Engineer: The target is a ParB/Sulfiredoxin domain-containing protein from Burkholderiales: MREERLDPLLVQLVAQGATLEESHRDGRRYTLIAGHQRLPISAVLGVKLEREGHIRPLCRLSSKTLWVASN

The starting binder is a nanobody, numbered sequentially rather than by an antibody scheme: QVQLVESGGGLVQAGGSLRLSCAASGSISGAPFIGWYRQAPGKQRELVAAIFGDGSIGYADSVKGRFTLSRDNAKNTVYLQMNSLKPEDTAVYYCNVYKGREYWGQGTQVTVSS

Predicted complex (target, then binder):
């Protein structure tokens, strides 16, 4: 828990236009989408990005939510 | 920069069909979100259909089985085929793309008469 701080690079990637897809099928599973790369992000970090106001929902469907930078 | 232009709206009788197009002036390749929203007078804008970055497609429950979203990468264009139209589908339809930021078209009016 002490080392579960948001990586500044992750926050910067989101601010620069990377997005997160949250799958609803098997609990909260987040994937960072940066350019052509897709990287799994731990649920703890995904929830923390939301809780700290770095991401907002762009759209929400039954199977997934797409998150983008708050501003 | 991306500019979006919707077309294909119009007046149609209930039960009819329309095909909306959204032509993009900038590349929408790799966009994590491409979709259609609609807004009826006095109502909030609502998502109708979307293509996500992984290529999956989602639909609002109100249009499932009647509307089909597709794209033509060679033409940099997204389509919404609307079948079995109902008066409740009457709205301005907007194309929306997220690629670094949100881009919106100006909208195209769809009016379904009974």
């Amino acid at each position: 828990m002490r080392e579960e701080r948001l990586d500044p690079l992750l926050v910067q990637l989101v601010a620069q236009g990377a997005t997160l897809e949250e799958s609803h099928r098997d609990g909260r599973r987040y994937t960072l989408i940066a350019g052509h790369q897709r990287l799994p992000i731990s649920a703890v970090l995904g929830v923390k990005l939301e809780r700290e106001g770095h991401i907002r929902p762009l759209c929400r469907l039954s199977s997934k939510t797409l998150w983008v930078a708050s501003n | 920069q991306v500019q979006l232009v919707e077309s294909g709206g119009g007046l149609v009788q209930a039960g009819g069909s329309l095909r909306l197009s959204c032509a993009a002036s900038g590349s929408i390749s790799g966009a994590p979100f491409i979709g259609w929203y609609r807004q009826a007078p006095g109502k909030q804008r609502e998502l109708v259909a979307a293509i996500f970055g992984d290529g999956s497609i989602g639909y609002a429950d109100s249009v499932k089985g009647r509307f089909t979203l597709s794209r033509d990468n060679a033409k940099n264009t997204v389509y919404l085929q609307m079948n079995s139209l109902k008066p409740e589908d009457t709205a301005v339809y907007y194309c929306n793309v997220y690629k670094g930021r949100e881009y919106w078209g100006q909208g195209t009016q769809v009016t379904v008469s009974s």

What does the site look like?

Analyst: It is mostly strands and loops. The target offers nonpolar Ile33, Leu58, Cys59, Leu61, Leu66 and Val68, charged Glu21, Arg38 and Lys64, and loops at Gly35–His36 and Ser62–Ser63. The starting nanobody has no reliable docked position. All structures and binding effects here are model predictions, and experiments might disagree.

Engineer: How does the first trial, tyrosine 98 to isoleucine in the binder's CDR3, change affinity?

Analyst: It is predicted to lower it. A branched aliphatic group replaces an aromatic ring, but neither version docks convincingly, so contacts cannot explain the drop.

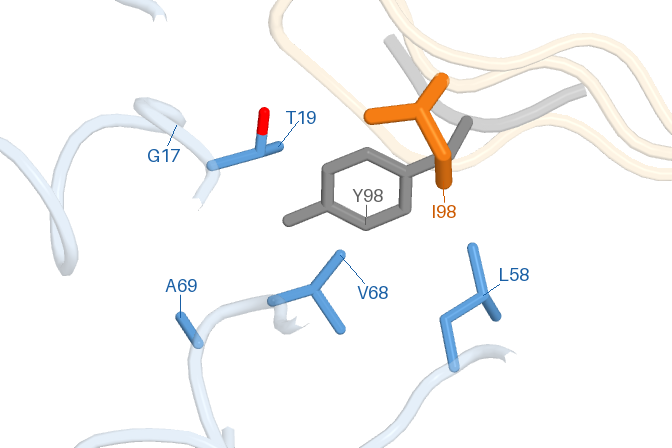
Tyrosine 98 to isoleucine with target Thr19, Leu58 and Val68; the old side chain is gray, the new one orange and the target's residues blue. The close-ups each come from a single predicted structure, whose polar contacts are dashed; the text counts only contacts that most of the models share.

Engineer: Do phenylalanine 33 to leucine in CDR1 and phenylalanine 52 to histidine in CDR2 together reduce binding?

Analyst: No, predicted binding holds at about the same level. Both replacements shrink a hydrophobic side chain, but the placement stays uncertain. We keep the starting design.

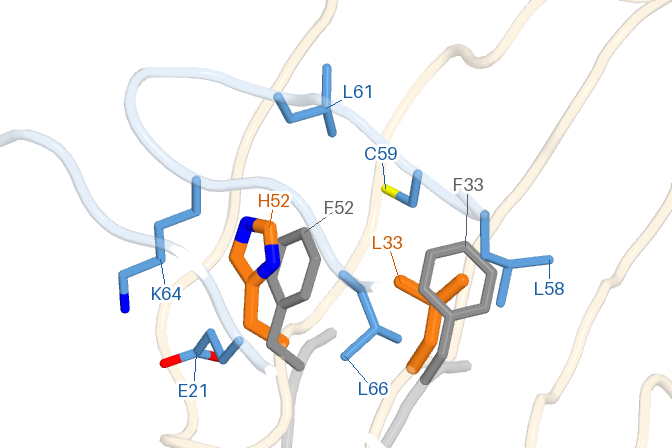
Phenylalanine 33 to leucine and phenylalanine 52 to histidine, with target Leu58, Cys59, Leu61 and Leu66.

Engineer: What is the net effect of serine 56 to tryptophan in CDR2?

Analyst: Essentially none is predicted. The large ring brings no dependable binding position, and the serine stays.

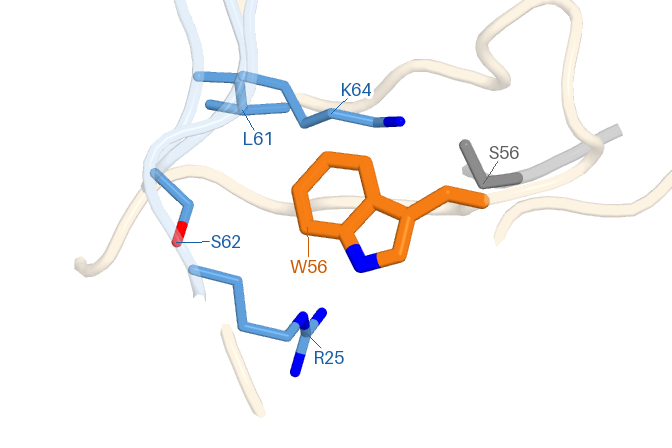
Serine 56 to tryptophan, with target Arg25, Leu61, Ser62 and Lys64.

Engineer: Say whether phenylalanine 33 to isoleucine with tyrosine 98 to glycine hurts or helps.

Analyst: The pair hurts predicted binding. It removes two aromatic rings, but without a trustworthy complex I cannot attribute the loss to either.

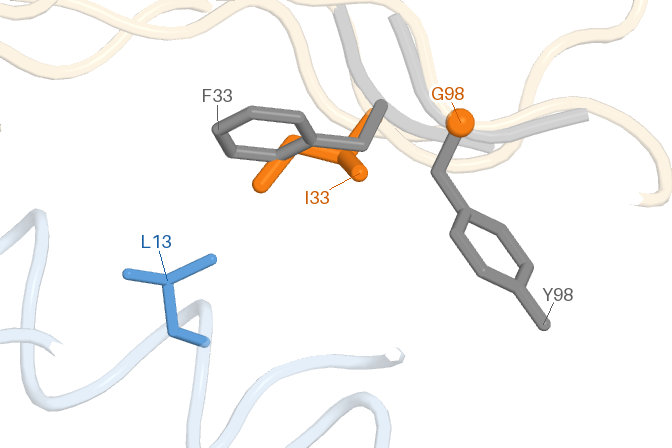
Phenylalanine 33 to isoleucine and tyrosine 98 to glycine, with the old binder laid onto the new pose and target Leu13 drawn.

Engineer: Is glycine 53 to histidine, in CDR2, favourable?

Analyst: Yes, it is predicted to be favourable, and this becomes the best design so far. The nanobody now takes a defined position. Its His53 rests against target Ile33 and Arg38, hydrogen bonds to Arg38, and has a backbone-mediated hydrogen bond with target Glu21. Glycine has no side chain to offer, whereas a flat, polar ring plausibly suits this mixed patch.

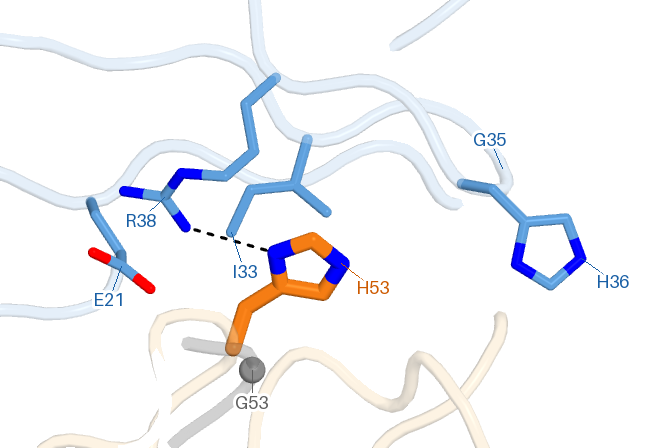
Glycine 53 to histidine, with target Glu21, Ile33, Gly35, His36 and Arg38.

Engineer: How does changing that histidine 53 to leucine affect affinity?

Analyst: It probably lowers it, as the model no longer settles on a placement. Leucine could cover target Ile33, but its side chain cannot hydrogen bond to Arg38. That suggests bulk alone is insufficient, and we keep His53.

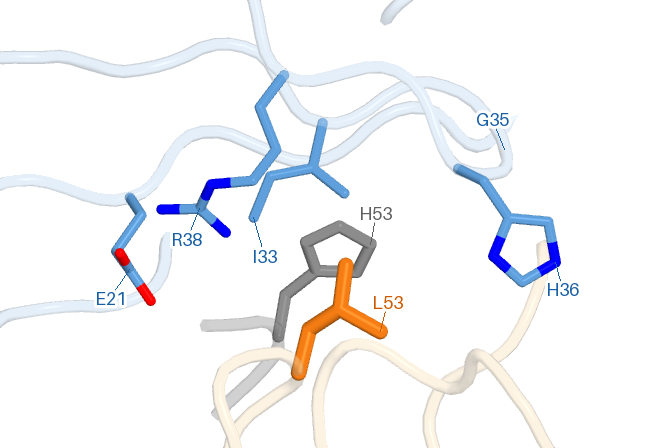
Histidine 53 to leucine, with target Glu21, Ile33 and Arg38.

Engineer: Does tyrosine 98 to asparagine reduce binding?

Analyst: Yes, it is expected to. In the best design so far, Tyr98 lies across target Thr19, Leu58 and Val68. A short polar amide seems a poor cover for that largely nonpolar surface, and the docking becomes uncertain.

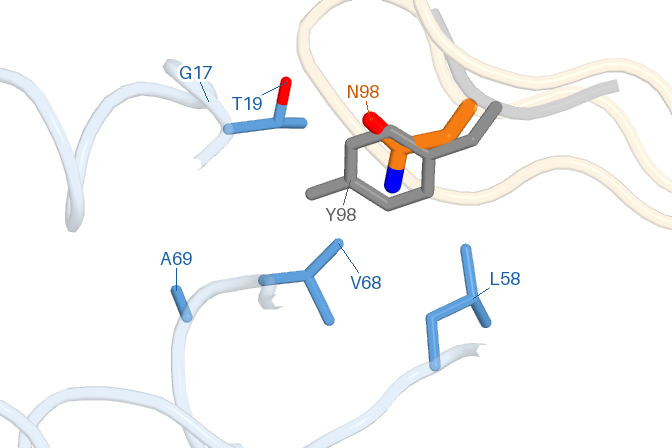
Tyrosine 98 to asparagine, with target Thr19, Leu58 and Val68.

Engineer: What is the net effect of phenylalanine 52 to tyrosine plus glycine 58 to isoleucine, both in CDR2?

Analyst: A large predicted loss, leaving no reliable complex. The binder's Phe52 sits against target Cys59, Leu61 and Lys64, while its Gly58 only grazes Leu61. The added hydroxyl or the branched isoleucine might fit badly, but this trial cannot separate them.

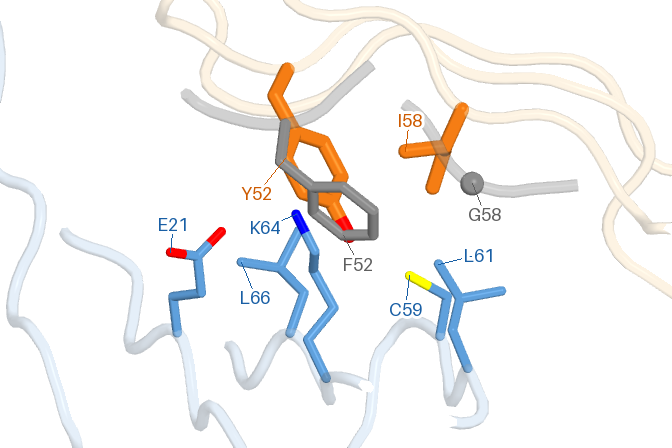
Phenylalanine 52 to tyrosine and glycine 58 to isoleucine, with target Cys59, Leu61 and Lys64.

Engineer: With His53 now present, does tyrosine 98 to isoleucine hurt or help?

Analyst: It hurts predicted binding badly, and the defined placement disappears. Isoleucine is hydrophobic, so that property is evidently not enough. Spanning target Thr19, Leu58 and Val68 may take the reach and flat face of a ring.

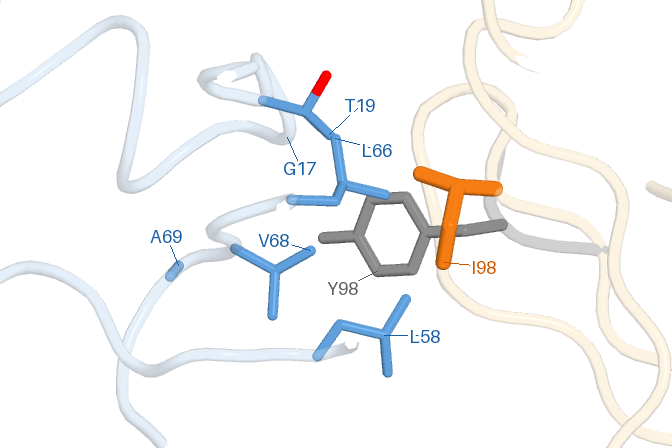
Tyrosine 98 to isoleucine, with target Thr19, Leu58, Leu66 and Val68.

Engineer: Is glycine 58 to arginine together with tyrosine 98 to isoleucine favourable?

Analyst: No, the prediction is strongly unfavourable, with no credible docking. Arginine adds length and positive charge where glycine brushes target Leu61. However, the isoleucine causes a large loss by itself, so we learn little about arginine.

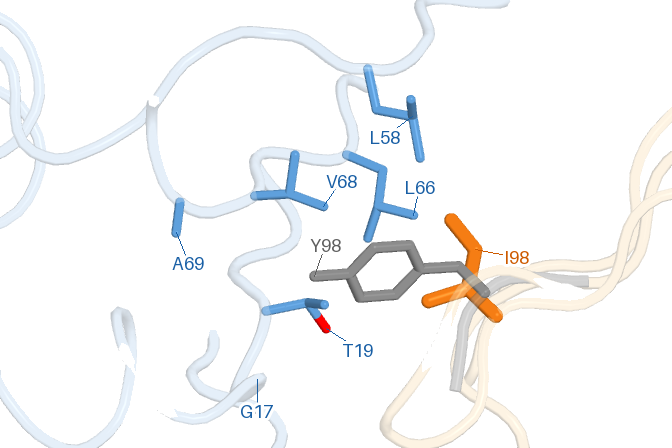
Tyrosine 98 to isoleucine, with target Gly17, Thr19, Leu58 and Val68.

Engineer: How does phenylalanine 33 to leucine, combined with aspartate 54 to valine in CDR2, change affinity?

Analyst: Predicted affinity falls, and the placement becomes doubtful. The binder's Phe33 covers target Leu58, Cys59 and Leu66. Its Asp54 forms a salt bridge with target Lys64, although it also sits near the like charge of Glu21. Valine removes both attraction and repulsion, while leucine offers less surface than phenylalanine. Either replacement could be responsible, and neither is kept.

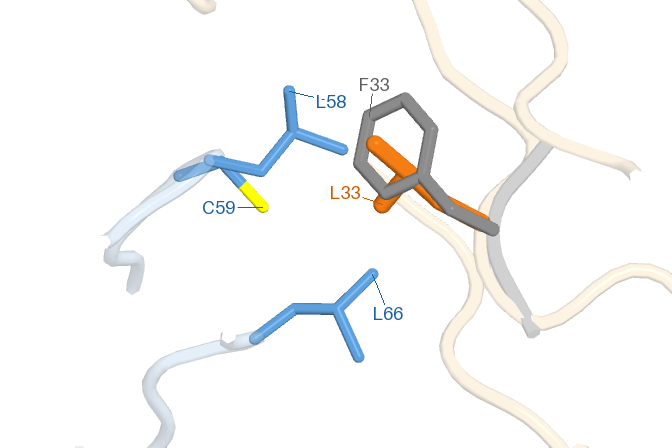
Phenylalanine 33 to leucine, with target Leu58, Cys59 and Leu66.

Engineer: Does proline 32 to alanine in CDR1, with phenylalanine 52 to tryptophan, reduce binding?

Analyst: No, predicted binding rises greatly, making this the best design so far. Pro32 touches target Thr19 and Ile33, whereas Ala32 meets Leu66. Trp52 keeps the contacts with target Cys59, Leu61 and Lys64 and extends to Glu21, Thr65 and Leu66.

Elsewhere, His53 gains contact with target His36 and a hydrogen bond to the Gly35 backbone. Tyr98 reaches target Leu66, while Phe33 leaves Leu58. The larger ring may fill the surface better, and removing proline may let CDR1 resettle, but the credit belongs to the pair.

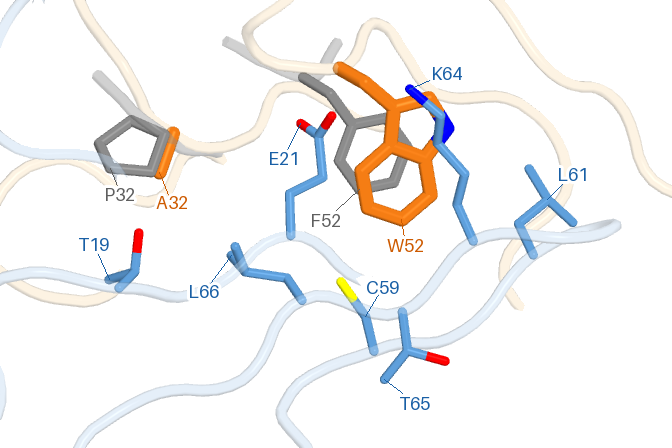
Phenylalanine 52 to tryptophan and proline 32 to alanine, with target Thr19, Glu21, Cys59, Leu61, Lys64 and Leu66.

Engineer: What is the net effect of tyrosine 98 to serine on that design?

Analyst: A large loss in computed binding, with the docking again uncertain. Serine retains a hydroxyl but lacks the ring that covers target Thr19, Leu58, Leu66 and Val68. Like the asparagine and isoleucine results, this points to a need for broad aromatic packing.

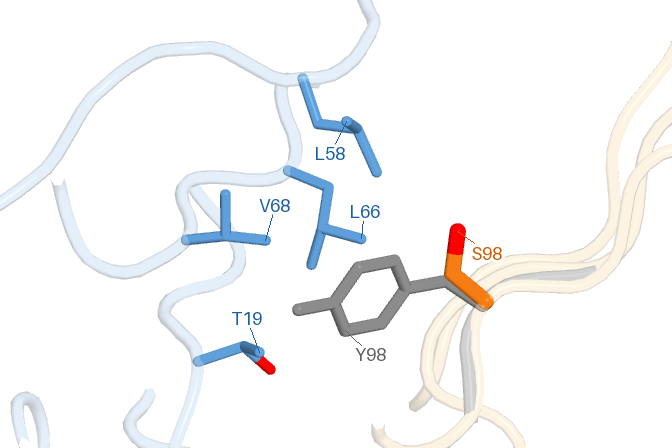
Tyrosine 98 to serine, with the variant laid onto the earlier design's pose and target Thr19, Leu58, Leu66 and Val68 drawn.

Engineer: Say whether tryptophan 52 to histidine hurts or helps.

Analyst: It hurts severely in the prediction, and no stable placement emerges. Histidine is probably too small and polar to replace tryptophan against target Cys59, Leu61 and Leu66. Its earlier neutral showing, alongside Leu33, comes from a design with no defined interface to lose.

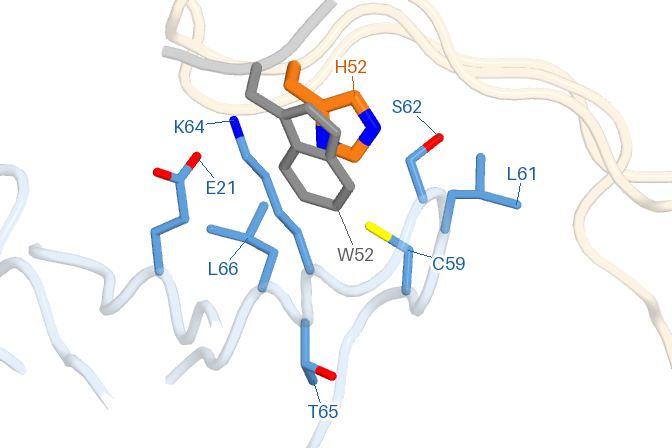
Tryptophan 52 to histidine, with target Cys59, Leu61, Lys64 and Leu66.

Engineer: Is glycine 58 to asparagine, with glutamate 102 to aspartate in CDR3, favourable?

Analyst: It is predicted to be about neutral. Asn58 settles against target Leu61 and Ser62, which glycine only skims, while the shorter Asp102 nearly loses the contact that Glu102 makes with target Leu58. The effects might cancel, or both might be small. Neither replacement is carried forward.

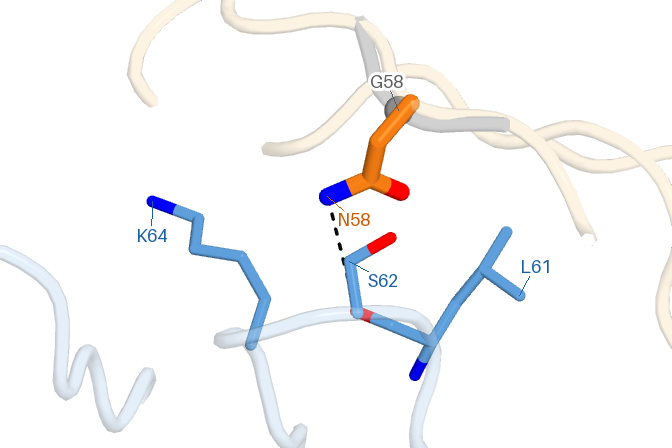
Glycine 58 to asparagine, with target Leu61, Ser62 and Lys64.

Engineer: How does glycine 58 to glutamate, with glycine 100 to tyrosine in CDR3, change affinity?

Analyst: It probably raises it, and the pair joins the best design so far. Glu58 lies against target Leu61 and Ser63 and hydrogen bonds to both the side chains and backbone of Ser62 and Ser63. A carboxylate suits such a loop, rich in hydrogen bond donors.

Gly100 has no lasting contact, but Tyr100 rests on target Gly17 and hydrogen bonds to the Gly35 backbone. These gains apparently outweigh Trp52 losing touch with target Glu21, Thr65 and Leu66, though each replacement's share is unknown.

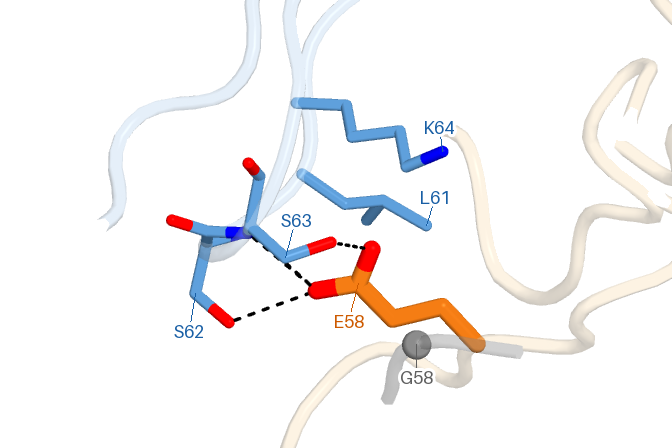
Glycine 58 to glutamate, with target Leu61, Ser62, Ser63 and Lys64.

Engineer: Does reverting tryptophan 52 to phenylalanine and tyrosine 100 to glycine reduce binding?

Analyst: Yes, predicted binding drops sharply. Phe52 touches the same target residues as Trp52, namely Cys59, Leu61 and Lys64, though with a smaller ring. Gly100 only brushes target Gln16 and Gly17, and the bond to Gly35 is gone. Ala32 also leaves target Leu66, and Glu58 loses its bonds to the serine loop's backbone.

New contacts do not appear to compensate: binder Phe33 with target Leu58, a hydrogen bond from binder Ser56 to Lys64, and a salt bridge from binder Glu102 to Arg56. Either reversion could drive the loss, and both are discarded.

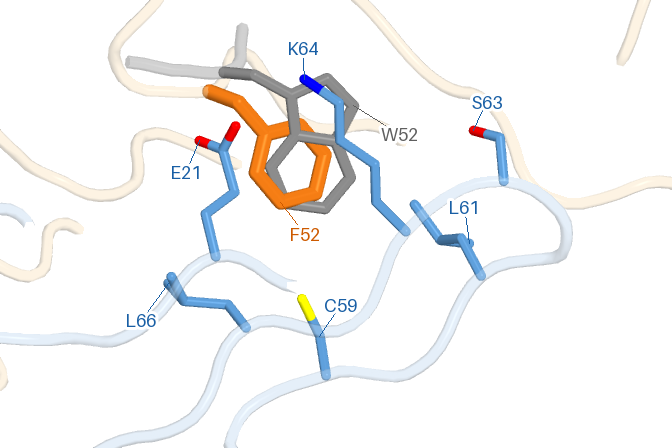
Tryptophan 52 to phenylalanine, with target Cys59, Leu61 and Lys64.

Engineer: Which design is best overall?

Analyst: The one carrying Ala32, Trp52, His53, Glu58 and Tyr100. It has a confidently modelled interface and is predicted to bind far better than the start: QVQLVESGGGLVQAGGSLRLSCAASGSISGAAFIGWYRQAPGKQRELVAAIWHDGSIEYADSVKGRFTLSRDNAKNTVYLQMNSLKPEDTAVYYCNVYKYREYWGQGTQVTVSS

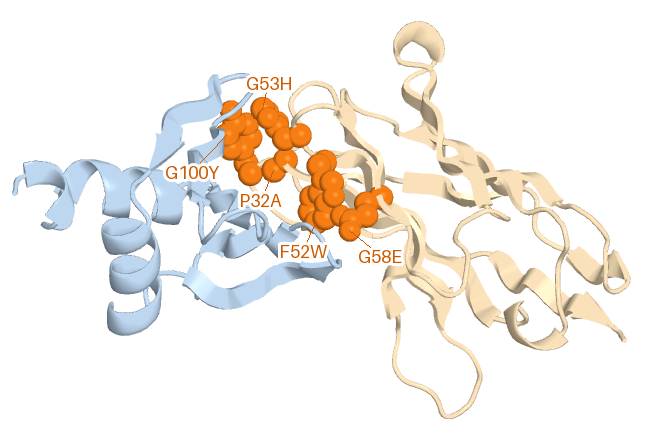
The whole final complex, with the target pale blue, the binder pale orange and side chains that differ from the start as orange spheres.

Engineer: What does this target want from a binder?

Analyst: The predictions favor broad rings on its nonpolar strands: Tyr98 over target Thr19, Leu58 and Val68, and Trp52 against Cys59, Leu61 and Lys64. They also favor a ring that can hydrogen bond, His53, beside target Ile33, Gly35 and Arg38. These positions have the clearest support from single replacements. The binder's Ala32, Phe33 and framework Leu47 complete the hydrophobic packing.

Around that core, the favored design has acidic Glu58 at the target's Ser62–Ser63 loop, Asp54 facing Lys64, and Tyr100 reaching Gly17 and Gly35, all tested only in pairs. Its unchanged Ser29 hydrogen bonds to target His36. The predictions argue against small or aliphatic side chains at binder position 98, a small polar ring at 52, and a purely hydrophobic side chain at 53.